# Changes to a nanobody directed at a Sel1 repeat family protein

The target was a Sel1 repeat family protein from Betaproteobacteria.

Target sequence: MDELENLATNGNIGAEYCLAVAYHEGKSVSRDRAEAVKWYLRAGQKGHLEAQYWLCIIYREGIGVESNALESLYWCRRAAKKKHPKALYALGQWYYGGYDRNMHTDYLSAYVWFSRAVIAGEVGAQDMIDLLEEQMTDLQVLEAKKIMERNLP

Starting nanobody, numbered sequentially along the chain: QVQLQESGGGLVQAGGSLRLSCAASRSIDSIEAMNWYRQPPGMQRELVATIFNNGNINYADSVKGRFTISRDRARNTVYLQMNSLKPEDTGVYYCNAVRFVGPGGRPARYWGQGTQVTVSS

Structure prediction before any mutation:
């Protein structure tokens, strides 16, 4: 613990993330989710991929901070840009709906982000594709597939 | 785990109306989407209507303008008001809930037992 704290204080990105997890779970320290957010932010701002994913979830669920859709989406997009499978999935969930009253369901965006999650290996993402194909019109599904075809390497 | 119970089905003349209810065993505030499906005789189950947690609503083209999905959060109940019923609307109507469960929020789907709607000509 003391060595971890020293490394994190000195800016070691991996240590910042590990310290964030320790406070988040109460592992070797008393659980302190507000302190965890501080260390996740330091790691995430430096590009730590898993920290960016957790910041997405943290701001979505209000874990140790007040929930904030804009902050959650910001961190989700950064992790998703690096192809983090769970962040791609989380963006799909954001567009599927239910997390912000001012955010309308966007079937096309949800389909695209879940499809990218499938490509990145997030196994549960195919279940969402199957569900969306039931909920979308045939024209909407066709359009979403065309968007994926244009954007695939 | 979500248990769903449909009611309100029955026999009705063409042009008539029915209101289906779906009571959920869990607060519908914790459910991402509530759906109505129907299965016509000898055919595959098809989506009729969806209400998302945020209040957004989608309808199948075949029922737009005739059916209305709504909810009562206090009673944990979703409704399907079906007006101007046609023989083609005959089938078993199922309530379905989509919930994101566990880390990462995998979709879990829960189905009611169904309620028969028969529209006579």

All structures and outcomes described here were computed rather than measured.

## 1. F52H+N54M

Carrying F52H+N54M, the binder was predicted to bind better than the starting design. In CDR2, F52 had rested against target Y96. Histidine kept that contact, reached target T105 and hydrogen-bonded to target Y107, which a phenyl ring cannot do in the same way. M54 exchanged the asparagine's bond to the target M103 backbone for packing against target Y99 and D100. Neither change was tested alone, and the mutant became the baseline.

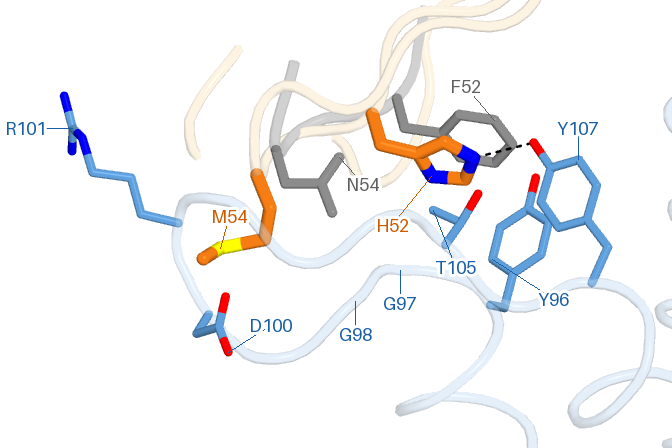
F52H+N54M near target Y96, D100, T105 and Y107, with old side chains in gray, new ones in orange and target residues in blue. Dashes in these pictures mark polar contacts in a single prediction; the text goes by what most predictions agree on, which may be fewer bonds.

## 2. F100Y+G105S

The next mutant, F100Y+G105S, was predicted to hurt binding greatly. In CDR3, F100 had lain against target Q93, Y96 and M128, and tyrosine lost the Y96 contact. The backbone at binder position 105 still bonded to target Y89 but released Q93. The added hydroxyl at position 100 may have suited this partly hydrophobic site poorly.

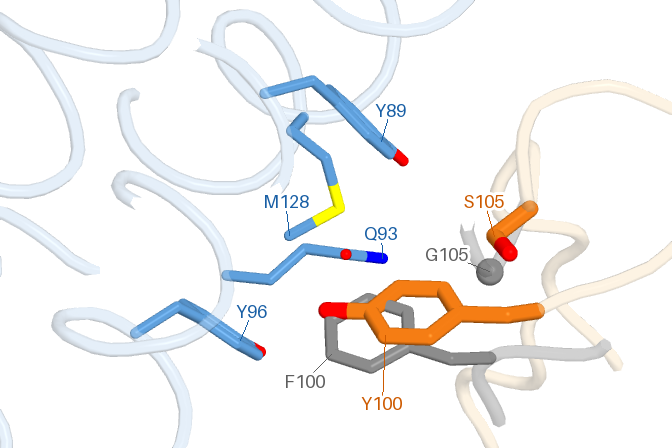
F100Y+G105S with target Y89, Q93, Y96 and M128.

## 3. N56H+F100Q

Predicted binding by the N56H+F100Q mutant trailed far behind that of the baseline. In CDR2, H56 retained target T105 but lost H104. Binder Q100 and E32 no longer reached target Y96, and binder G105 lost its bond to target Q93. A flexible amide was probably a poor substitute for the phenyl ring.

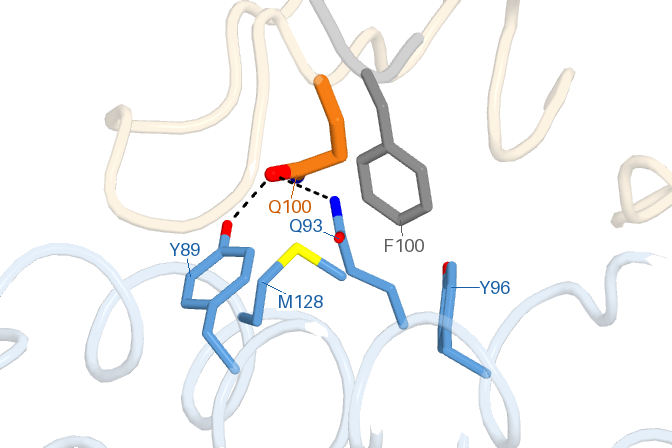
F100Q beside target Y89, Q93, Y96 and M128.

## 4. E32N+G104D

When E32N+G104D was made, expected binding was much poorer. E32 in CDR1 had contacted target Y96, while binder G104 had only grazed the target. Neither replacement found a stable partner, and the binder G105 backbone lost its hydrogen bonds to target Y89 and Q93. In this background, the pair may have unsettled CDR3.

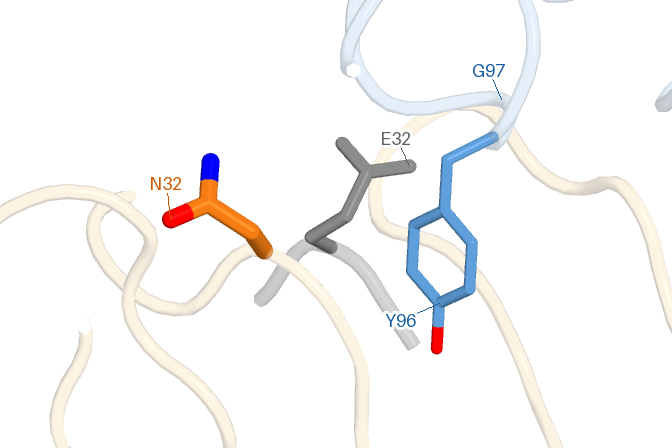
E32N with target Y96 and G97.

## 5. N35Q+G105M

The N35Q+G105M mutant was modelled as binding less tightly than the baseline. The longer amide at CDR1 position 35 preserved the hydrogen bond to target Q135, but binder T50 lost its own bond to that residue. Binder M105 kept the backbone bond to target Y89 and lost the one to Q93, with no side-chain packing in return. Either loss could have contributed.

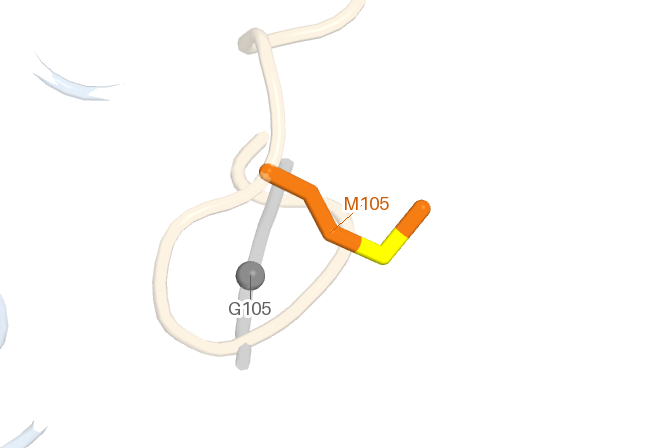
G105M, with the old binder laid onto the new pose and no target residue close enough to draw.

## 6. F100A+G105Y

With F100A+G105Y, predicted binding weakened sharply. Binder A100 merely brushed target Q93, abandoning Y96 and M128. Binder Y105 made only glancing contact with target Y89 and G124, without the glycine's backbone bonds. New contacts from binder H52 and P103 apparently could not replace the lost ring and hydrogen bonds.

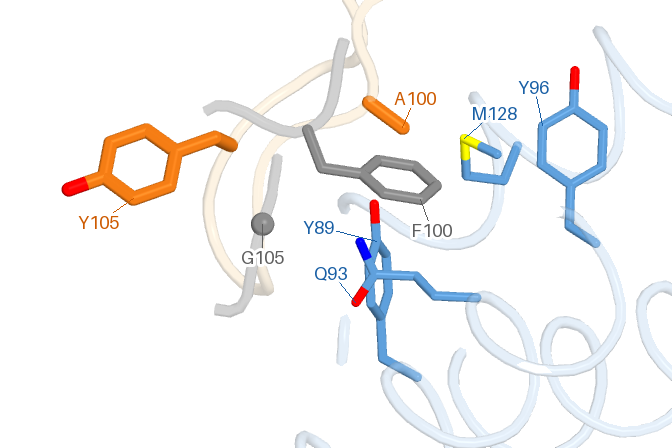
F100A+G105Y with target Y89, Q93, Y96 and M128.

## 7. R106N+R109W

Carrying R106N+R109W, the binder was predicted to bind far worse than the baseline. In CDR3, R106 had lightly touched target Y89, and R109 had formed a salt bridge with target E134. The mutant could not be placed reliably, so its contacts were unknown. Removing positive charge beside an acidic part of the target was a plausible cause.

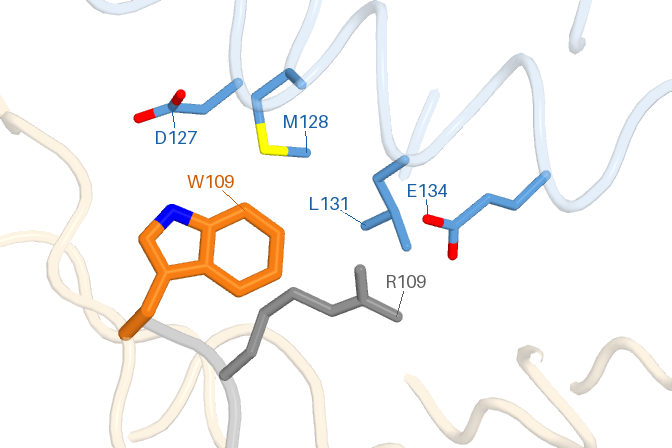
R109W with target D127, M128, L131 and E134.

## 8. V98T+G104Q

The pair V98T+G104Q was computed to impair binding severely. V98 in CDR3 had packed against target L131, whereas the similarly sized but polar threonine only skimmed it. Binder Q104 made no lasting contact, and binder E32 lost target Y96. Weaker hydrophobic packing may have accounted for part of the decline.

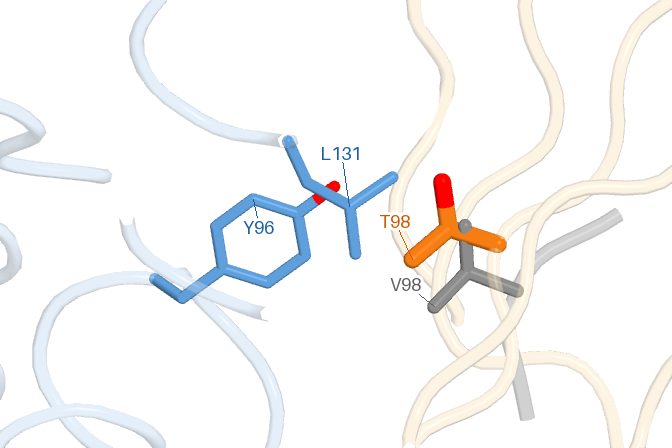
V98T beside target Y96 and L131.

## 9. H52Y+N58Y

Modelled binding by the H52Y+N58Y mutant fell far short of the baseline's. Binder H52 and N58 had each hydrogen-bonded to target Y107, and neither tyrosine did so. The binder shifted, bringing its Y52 against target M128 and L131 and its Y58 against target Q135. The larger rings may not have fitted the original CDR2 arrangement.

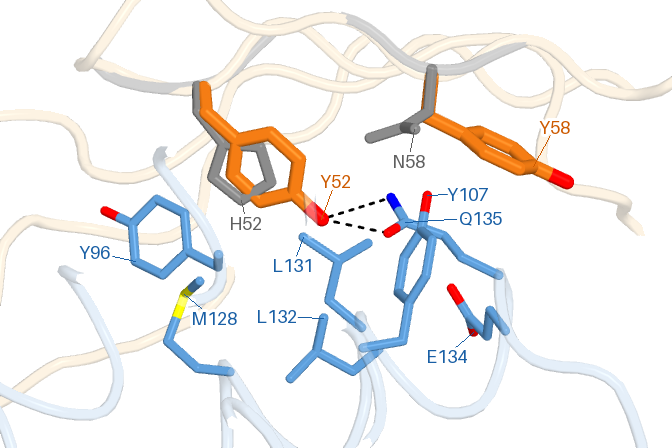
H52Y+N58Y with target Y96, Y107, M128, L131 and Q135, the old binder laid onto the new pose.

## 10. H52L+G104R

When H52L+G104R was made, expected binding was comparable to the baseline's. Binder L52 still packed against target Y96 and Y107 but could not supply the histidine's hydrogen bond. Binder R104 formed a salt bridge with target E122, and binder T50 replaced N58 as a hydrogen-bond partner of target Y107. Gains and losses may have cancelled, and the changes were not retained.

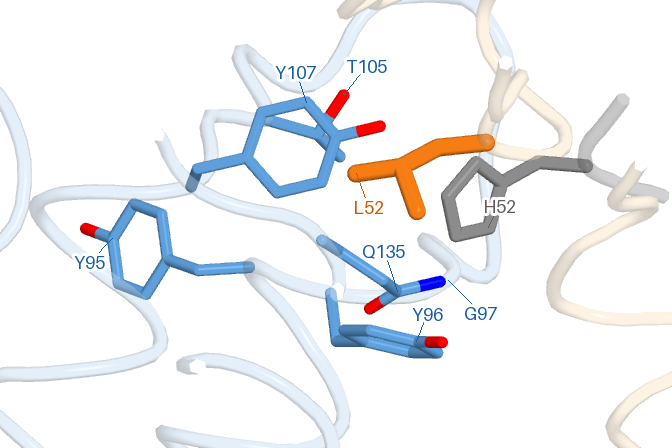
H52L with target Y96, G97, T105 and Y107.

## 11. V98T+R109P

The V98T+R109P mutant was predicted to bind much less tightly than the baseline. No dependable pose emerged. The changes removed the valine that had met target L131 and the arginine that had paired with target E134. Proline may also have distorted the CDR3 backbone.

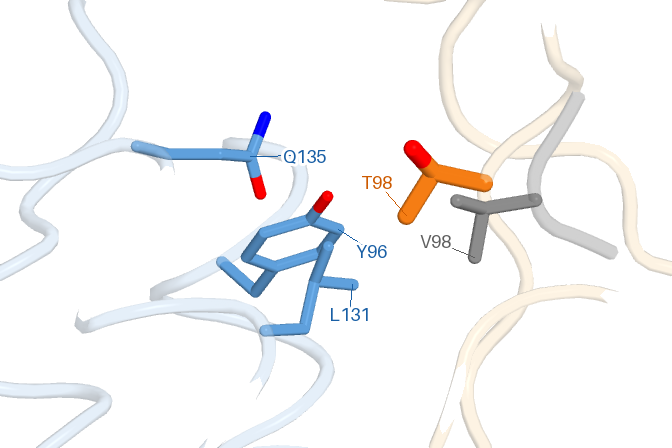
V98T near target Y96, L131 and Q135, with the mutant laid onto the earlier design's pose.

## 12. E32N+M54N

With E32N+M54N, predicted binding improved. Binder residue 32 left target Y96 and hydrogen-bonded to the target G98 backbone. Where methionine had offered only packing, the restored N54 bonded to target T105 and the backbones of G97 and M103. Binder H52 and N53 also gained bonds to the target backbone, although N35, N58 and G105 lost bonds elsewhere. Short amides appeared to suit this target loop, and the mutant became the baseline.

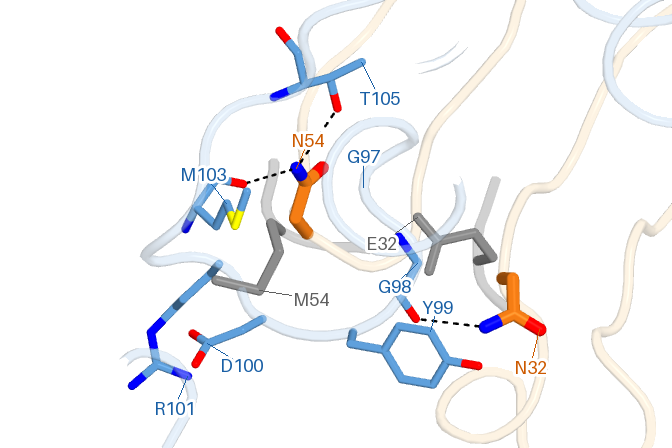
E32N+M54N with target G97, G98, R101, M103 and T105.

## 13. F100Y+R109H

Carrying F100Y+R109H, the binder was predicted to bind far worse than the new baseline. Binder Y100 again lost target Y96 while keeping Q93, Y99 and M128. Binder R109 had only grazed target L131 and E134 in this baseline, and histidine grazed L131 alone. The recurring loss of Y96 suggested a cost from tyrosine, without isolating it.

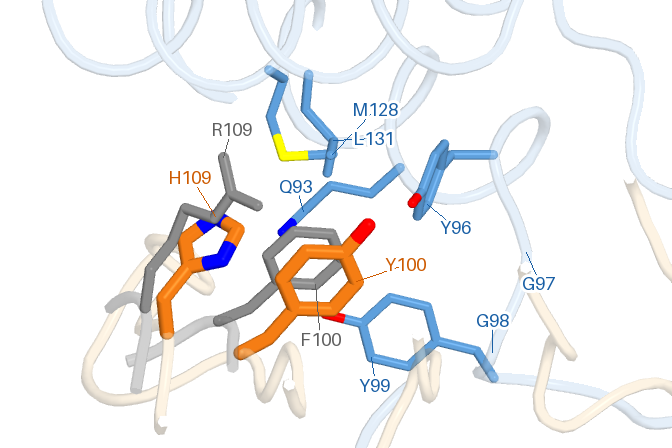
F100Y+R109H with target Q93, Y96, Y99, M128 and L131.

## 14. A33R+R106P

The next mutant, A33R+R106P, was predicted to harm binding greatly. A33 in CDR1 had sat against target Y96, and binder R106 had formed a salt bridge with target D127. The mutant's placement was too uncertain to assign contacts. Crowding by the new arginine, the lost salt bridge and proline's rigidity were all possible causes.

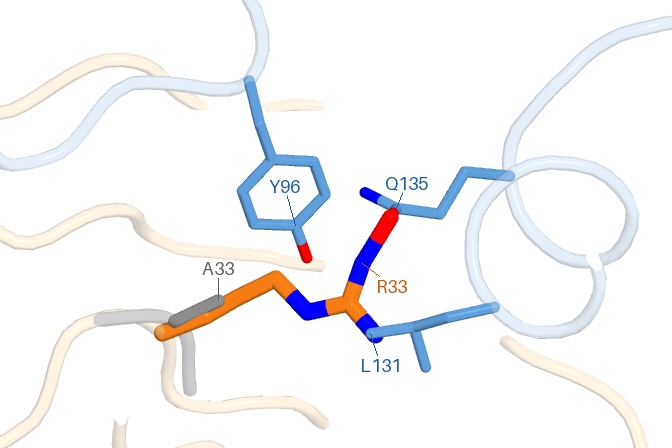
A33R with target Y96, L131 and Q135.

## 15. G104D+G105F

Predicted binding by the G104D+G105F mutant surpassed that of the baseline. Where glycine had made only faint contact, binder D104 formed a salt bridge with target K86. Binder F105 laid its ring against target I57 and E61, and its backbone bonded to target Y89 and Q93 rather than Y89 and E122. G104D had found no partner in mutant 4, so its value probably depended on the surrounding sequence. Both changes entered the baseline.

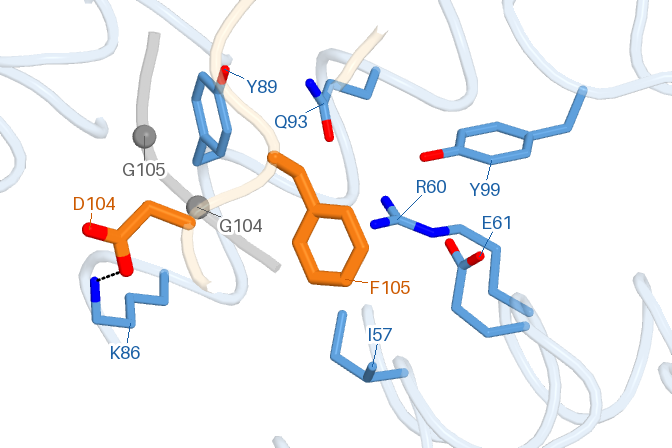
G104D+G105F with target I57, E61, K86, Y89 and Q93, the old binder laid onto the new pose.

## 16. N54P+P107S

When N54P+P107S was made, expected binding was poorer. Lacking both a backbone NH and a side-chain amide, binder P54 lost the bonds to target G97, M103 and T105 and simply leaned on R101. In CDR3, S107 kept target M128, lost D127 and gained a backbone bond to Y89. The broken CDR2 network was a likely contributor.

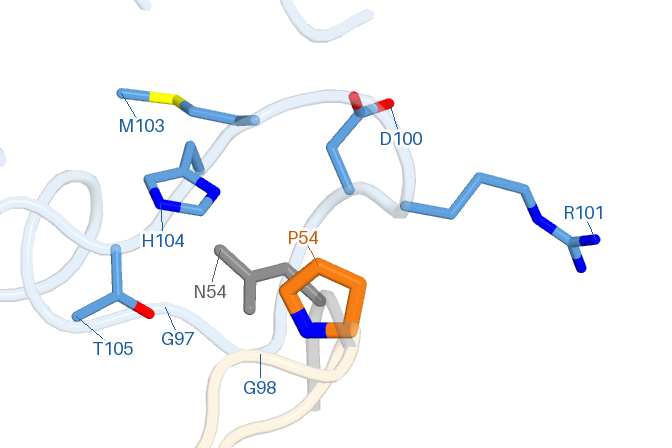
N54P with target G97, R101, M103 and T105.

## 17. T50W+N58M

The T50W+N58M mutant was modelled as binding far less tightly than the baseline. In CDR2, T50 had hydrogen-bonded to target Q135, and N58 to its backbone. Both larger replacements contacted target Y107 but left Q135, which also lost its bond to binder N35. Extra packing apparently did not compensate for these polar contacts.

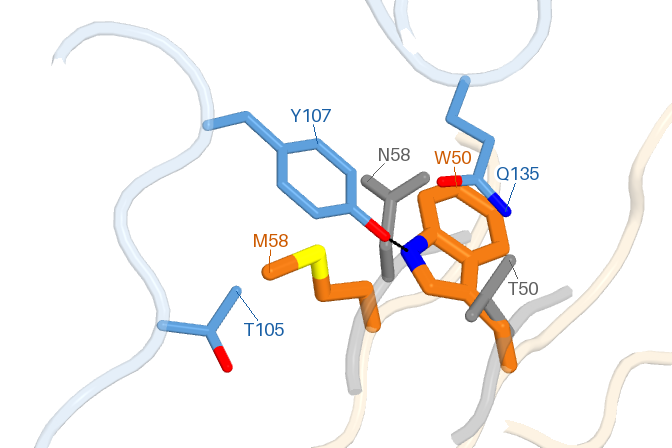
T50W+N58M with target T105, Y107 and Q135.

## 18. N56E+F100Y

With N56E+F100Y, predicted binding weakened. Binder E56 preserved the asparagine's bonds to target T105 and added a bond to H104. Binder Y100 once more lost target Y96, and binder N32 released target G98. These losses seemed to outweigh the glutamate's new contact.

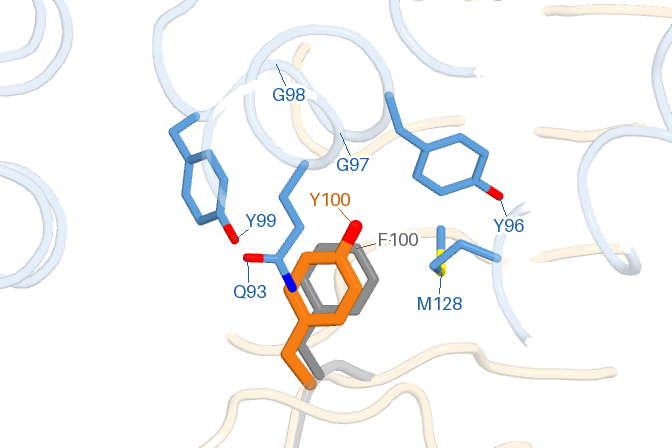
F100Y with target Q93, Y96, G98, Y99 and M128.

## Final design

The best design was mutant 15, which differed from the start by E32N+F52H+G104D+G105F. It was predicted to bind far better than the starting nanobody, and its interface was modelled with confidence.

Final sequence: QVQLQESGGGLVQAGGSLRLSCAASRSIDSINAMNWYRQPPGMQRELVATIHNNGNINYADSVKGRFTISRDRARNTVYLQMNSLKPEDTGVYYCNAVRFVGPDFRPARYWGQGTQVTVSS

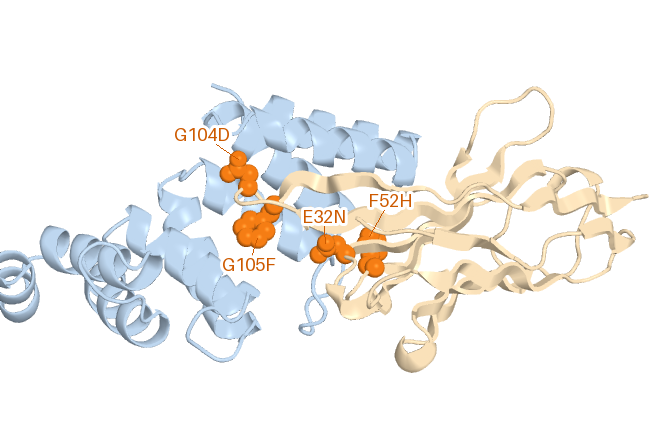
The whole final complex, with the target in pale blue, the binder in pale orange and side chains that differ from the start as orange spheres.

## What the predictions favored

Because changes came in pairs, preferences at single positions remained inferences. Along the target stretch from Y96 to Y107, the predictions favored compact hydrogen-bonding residues: binder N32, H52, N53, N54 and N56, which all engaged the target backbone. Around target Q135, they favored the small polar binder residues N35, T50 and N58.

In CDR3, they favored hydrophobic packing flanked by complementary charges. Binder V98 met target L131, binder F100 lay among target Q93, Y96, Y99 and M128, and binder F105 reached target I57 and E61 while keeping its backbone bonds. Binder D104, R106 and R109 paired with target K86, E122 and E134, respectively.

The predictions argued most consistently against replacing binder F100, since every substitute lost target Y96 and belonged to a poorer mutant. They also disfavored mutants that removed binder R106 or R109, made position 98 polar, introduced proline, or added bulk at positions 33, 50 or 58.